# Designing a minibinder against a Nudix hydrolase domain-containing protein

The target was a Nudix hydrolase domain-containing protein.

Target sequence: MASMTELFTSSRPVASDVPEAATAAVREATEELHHTLNARGIDVSFQDIALLGHTESWDSEGQRWVHVIWRTEEEG

Starting binder sequence: RRRFYGFGYSNFRMTDEDKRVLFRQMERVLRKMPPESRPEIRELIREARENPTSSNVLAANHAMIRHIRRRAAQ

Computed backbone of the complex, before any changes:
Amino acid sequence: MASMTELFTSSRPVASDVPEAATAAVREATEELHHTLNARGIDVSFQDIALLGHTESWDSEGQRWVHVIWRTEEEG
Amino acid sequence: RRRFYGFGYSNFRMTDEDKRVLFRQMERVLRKMPPESRPEIRELIREARENPTSSNVLAANHAMIRHIRRRAAQ
Repeated sequence: MASMTELFTSSRPVASDVPEAATAAVREATEELHHTLNARGIDVSFQDIALLGHTESWDSEGQRWVHVIWRTEEEG
Repeated sequence: RRRFYGFGYSNFRMTDEDKRVLFRQMERVLRKMPPESRPEIRELIREARENPTSSNVLAANHAMIRHIRRRAAQ
């Protein structure tokens, strides 16, 4: 029942339709995830997370969101 | 600089295993949610299982996180 693998996510809203808003949301989400992982002792870099890319979705209110994710495993 | 509007963005590298792990995490969380919250989240999970793109799976997960956050706030 205990999971060796855990997924961490971060999500940020895209403030407008201009491309710069999506770029900013990606950076913010990646920085937040990076900080969260390092605070928990998971040694990954911003570049490592950014290499995975991101995805987008729209919520029920029409707000566009950017999502980033990191998969952890218990190896050093 | 308009190239970024074309990036929406499915070069994301969730494996099938990653998706299974996230679905399992979502199901654990769903069991702890109040019954009145479950129908909306179950529908998102069901749709994600039928077409498990990274976007659909992450949208379902995000809806759960938003719900938890709203309850914790007030």

Every structure and outcome here was computed, and none was measured.

## The binder's helices and N-terminal loop

The first mutant, D18->Q/H62->W, changed one residue in the binder's helix 1 and one in helix 3. The starting design could not be placed reliably on the target, so neither old residue had contacts to describe. The pair was predicted to bind worse. Its placement was also uncertain, leaving no structural explanation, and the starting design remained the running best.

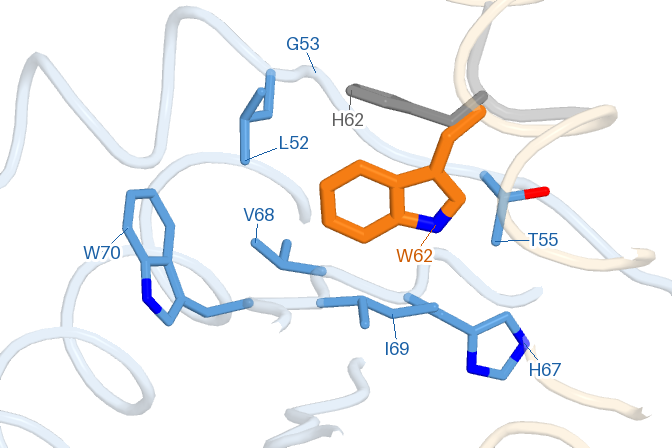
H62->W, with the old binder overlaid on the new pose, the old side chain in gray, the new one in orange, and target L52, G53, T55, H67, V68, I69 and W70 in blue. Only one of the repeated predictions is pictured each time, with dashes for its possible hydrogen bonds; the text goes by what most predictions agree on, which may be fewer bonds.

Y5->F removed a hydroxyl group from the binder's N-terminal loop, where the tyrosine's contacts were likewise undefined. Predicted affinity rose sharply, and this mutant became the running best. The binder now had a well-defined position on the target, although F5 itself made no consistent contact. The benefit may therefore have been indirect, perhaps through the way the loop folded.

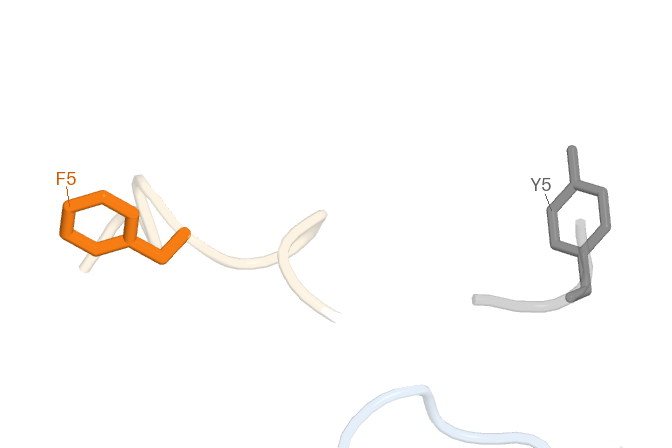
Y5->F, with the old binder overlaid on the new pose and no target residue near enough to draw.

## Helix 1 and the target's N-terminal segment

Q25->V replaced a helix 1 glutamine that lay against target L7 and hydrogen-bonded to its backbone. The replacement was predicted to be strongly deleterious and was dropped. No reliable binding mode remained. Valine has no side-chain group that could make this hydrogen bond, and its branched shape suits helices poorly, so either property could have contributed.

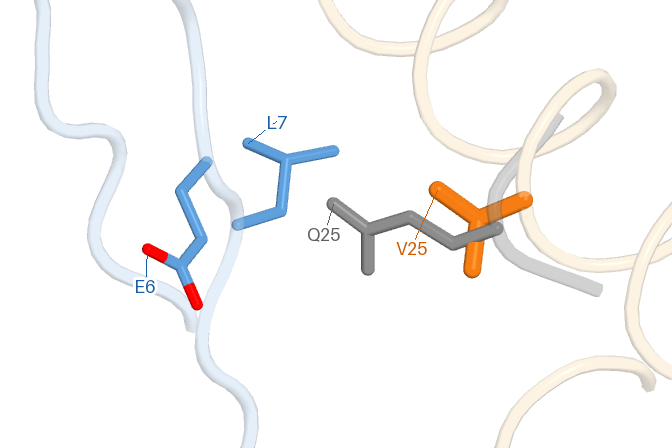
Q25->V beside target E6 and L7.

Next door on the binder, R24->L changed an arginine that only grazed target M4 and T5. It was predicted to impair binding, so R24 stayed. The leucine made no persistent contact with the target. A long, charged side chain probably suited this peripheral position better than a hydrophobic one with no partner to cover it.

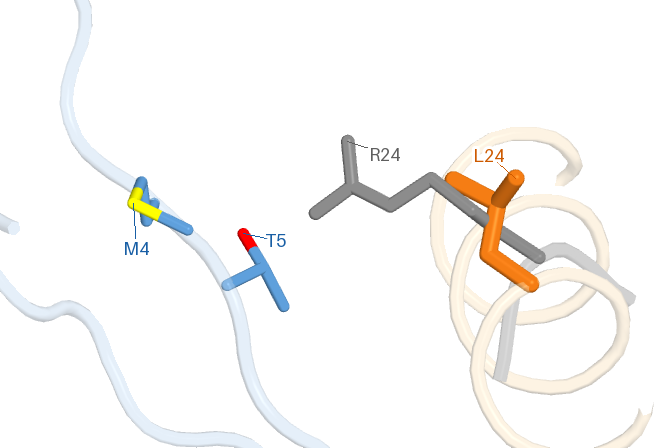
R24->L beside target M4 and T5.

## The surface around target H54, H67 and R71

F12->R altered a binder loop residue that nestled against target L52, G53, H54 and I69. Its backbone also formed hydrogen bonds with the backbone of target H54 and with target T55. The mutant was predicted to bind far worse and was set aside. The binder shifted, and of those contacts the arginine kept only the one with L52. The aromatic ring had probably seated the loop where its backbone could pair with the target, a role that a flexible, charged side chain filled poorly.

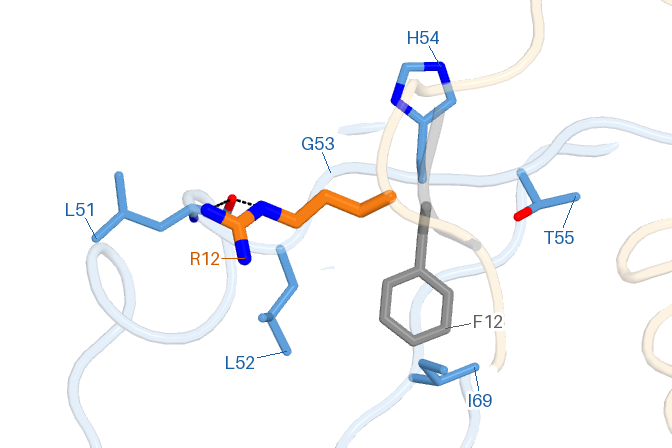
F12->R among target L51, L52, G53, H54, T55 and I69.

In helix 3, L58->E put a carboxylate in place of a leucine that rested on target T55 and H67. Predicted affinity fell steeply, and the leucine was retained. The mutant could not be positioned with confidence. Burying a charge against the target's strands would mean stripping away its water, a likely reason for the loss.

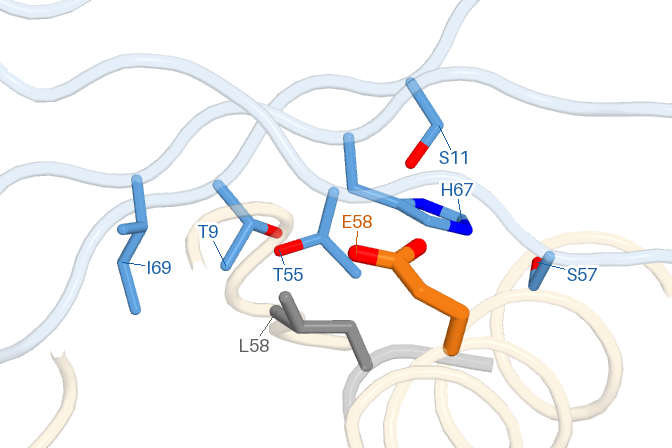
L58->E, overlaid on the earlier pose, with target T9, S11, T55, S57, H67 and I69.

D18->E lengthened a binder aspartate that touched target L7 and R71 and formed a salt bridge with the latter. This replacement was predicted to impair binding severely and was not kept. The glutamate preserved both contacts and the salt bridge, so the contacts did not explain the result.

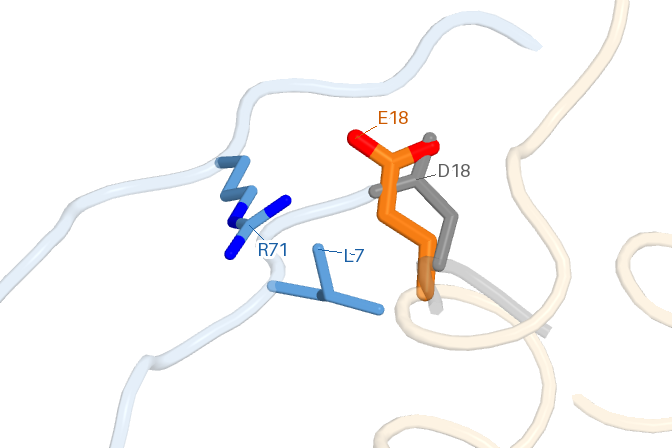
D18->E beside target L7 and R71.

## Contacts near target S57, H54 and T5

A59->G removed a methyl group in helix 3 that lightly brushed target S57 and H67. The mutant was predicted to bind better and became the running best, carrying Y5->F with it. Glycine kept the same faint contacts. Elsewhere, binder D18 lost its packing against target L7, and binder E17 came near the like-charged target E73. Neither change looked favorable, and the reason for the gain remained unclear.

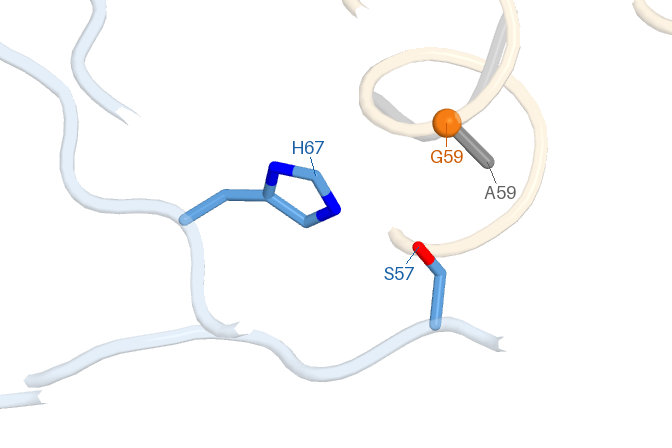
A59->G beside target S57 and H67.

The double mutant S10->G/V21->Q changed a loop serine that scarcely reached target H54 and a helix 1 valine that sat against target T5 and L7. Together they were predicted to be beneficial, and both joined the running best. Binder G10 still only skimmed H54, while Q21 kept the L7 contact and added a hydrogen bond to the backbone of T5. Binder E17 was also no longer close to target E73. The new hydrogen bond was a plausible contributor, but neither replacement was tried alone, so neither could be given the credit.

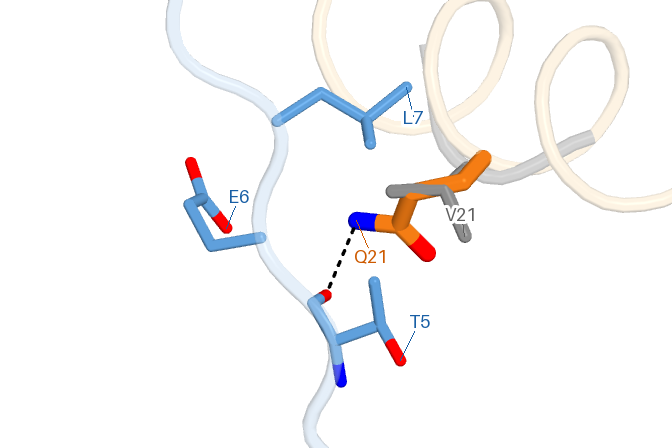
V21->Q beside target T5, E6 and L7.

## The target's strands and adjoining loop

L22->F/I65->K combined a change in helix 1, where leucine leaned on target L7, with one in helix 3, where isoleucine made marginal contact with target T9. Predicted affinity fell a long way, and both replacements were discarded. The complex no longer had a dependable arrangement. The larger ring may have crowded the interface, or the lysine may have disturbed hydrophobic packing, but their effects could not be separated.

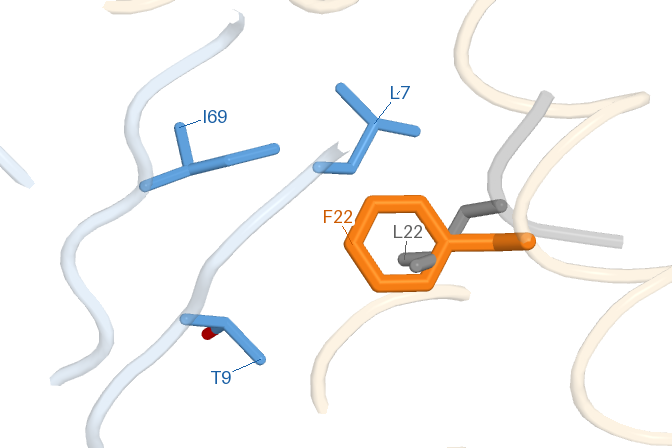
L22->F with target L7, T9 and I69.

F12->W/S55->L enlarged the binder ring that lay against target L52, G53, H54 and I69, and replaced a helix 3 serine that hydrogen-bonded to the backbone of target E56. The combination was predicted to be highly deleterious, leaving the running best unchanged. Where this mutant would sit was uncertain. Tryptophan may have been too bulky, and leucine lacked the serine's hydroxyl group; either or both could have been responsible.

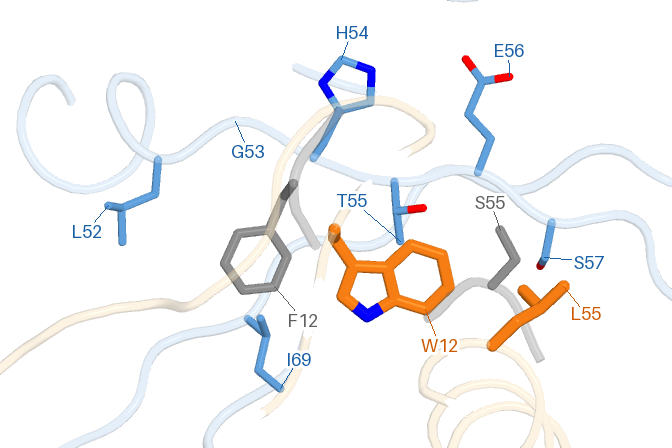
F12->W/S55->L with target L52, G53, H54, T55, E56, S57 and I69.

L58->I exchanged the binder leucine on target T55 and H67 for its isomer. The mutant was predicted to bind worse and was not carried forward. Isoleucine kept both contacts and also reached target I69, so touching more of the target was no guarantee of a gain. Together with the glutamate result, this suggested that the position depended on leucine's shape as well as its hydrophobicity.

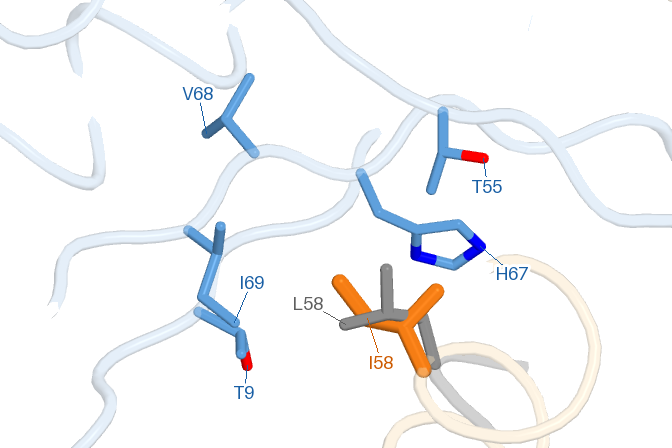
L58->I among target T9, T55, H67, V68 and I69.

D18->E was then tried on the updated running best, in which the aspartate's only contact was its salt bridge with target R71. Predicted affinity fell, though less steeply than before, and D18 stayed. The glutamate held the salt bridge and added contact with target L7. Again the contacts offered no explanation, but losses in both backgrounds suggested that side-chain length mattered here.

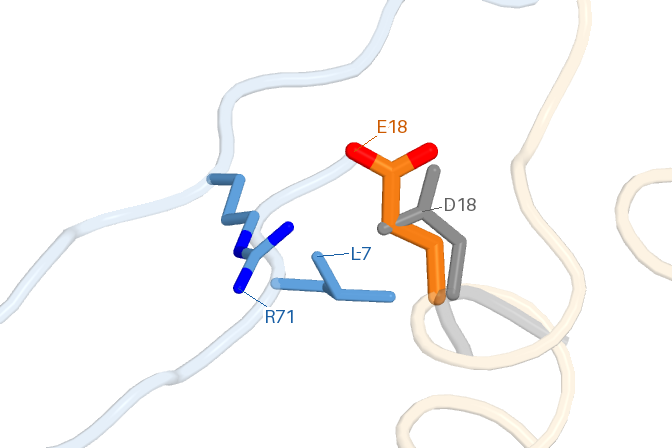
D18->E with target L7 and R71.

In helix 3, N61->S shortened an asparagine that hydrogen-bonded to target T9. It was predicted to impair binding greatly and was rejected. The binder lost its well-defined placement. Although serine can form hydrogen bonds, it was probably too short to span the same gap.

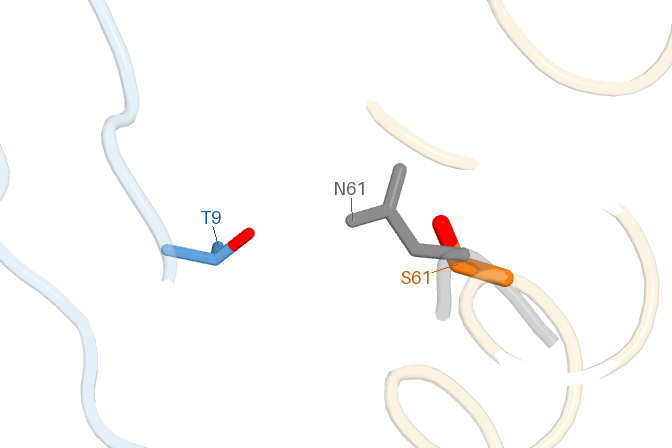
N61->S beside target T9.

G10->N added a side chain to the binder loop where glycine just brushed target H54. The replacement was predicted to be deleterious, so glycine was kept. Asparagine made only glancing contacts with target L52, G53 and H54. These may have been too slight to repay the loss of glycine's backbone freedom.

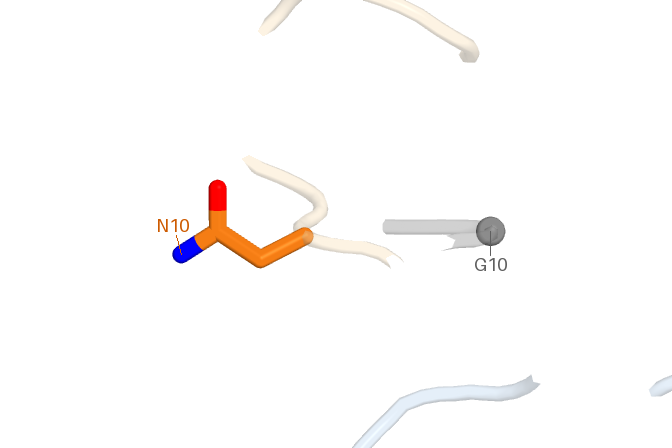
G10->N, with the old binder overlaid on the new pose and no target residue close enough to show.

D18->Y put an uncharged aromatic ring in place of the binder aspartate paired with target R71. The mutant was predicted to bind much worse and was dropped. No trustworthy model of its complex emerged. Tyrosine could not form the salt bridge and needed more room, consistent with a site that preferred a short acidic residue.

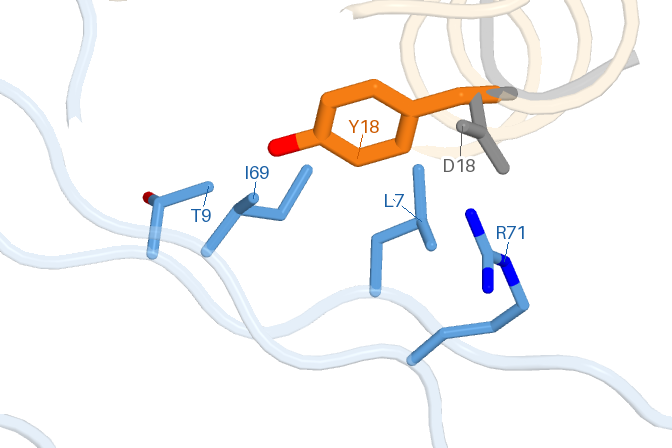
D18->Y, overlaid on the earlier pose, with target L7, T9, I69 and R71.

## The interface as a whole

The best design overall carried Y5->F/S10->G/V21->Q/A59->G. It had a confidently modelled interface and was predicted to bind far better than the starting design.

Final binder sequence: RRRFFGFGYGNFRMTDEDKRQLFRQMERVLRKMPPESRPEIRELIREARENPTSSNVLGANHAMIRHIRRRAAQ

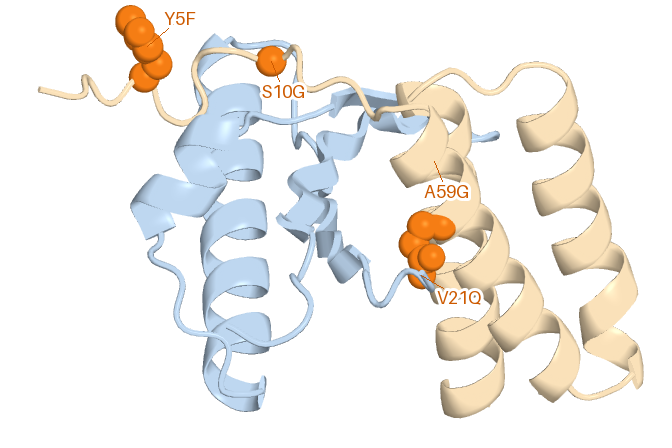
The whole final complex, with the target in pale blue, the binder in pale orange and the side chains that differ from the start as orange spheres.

The predictions favored a binder with closely fitted hydrophobic side chains: F12 against target L52, G53, H54 and I69, L58 against target T55 and H67, and L22 against target L7. The backbone of binder N11 and F12 paired with that of target H54. Among polar residues, the predictions favored a short acid at binder position 18 for target R71, glutamine at 25 for the target L7 backbone, and asparagine at 61 for target T9.

Binder Q21 and S55 added hydrogen bonds to the target backbone, although neither was changed alone. Binder R28 and R66 formed salt bridges with target E6 and D59, respectively, and binder H62 lay against target S11, W65 and H67, but their individual contributions were untested. Where direct contact was faint or absent, the predictions favored binder F5, R24 and G59, and glycine over asparagine at position 10.

The replacements to avoid, as predicted, were those that put charge into the hydrophobic contacts at 12 or 58, shortened the hydrogen-bonding side chains at 25 or 61, or enlarged residue 18. Even the conservative D18->E and L58->I lowered predicted affinity, suggesting that this surface called for a particular length and shape as well as suitable chemistry.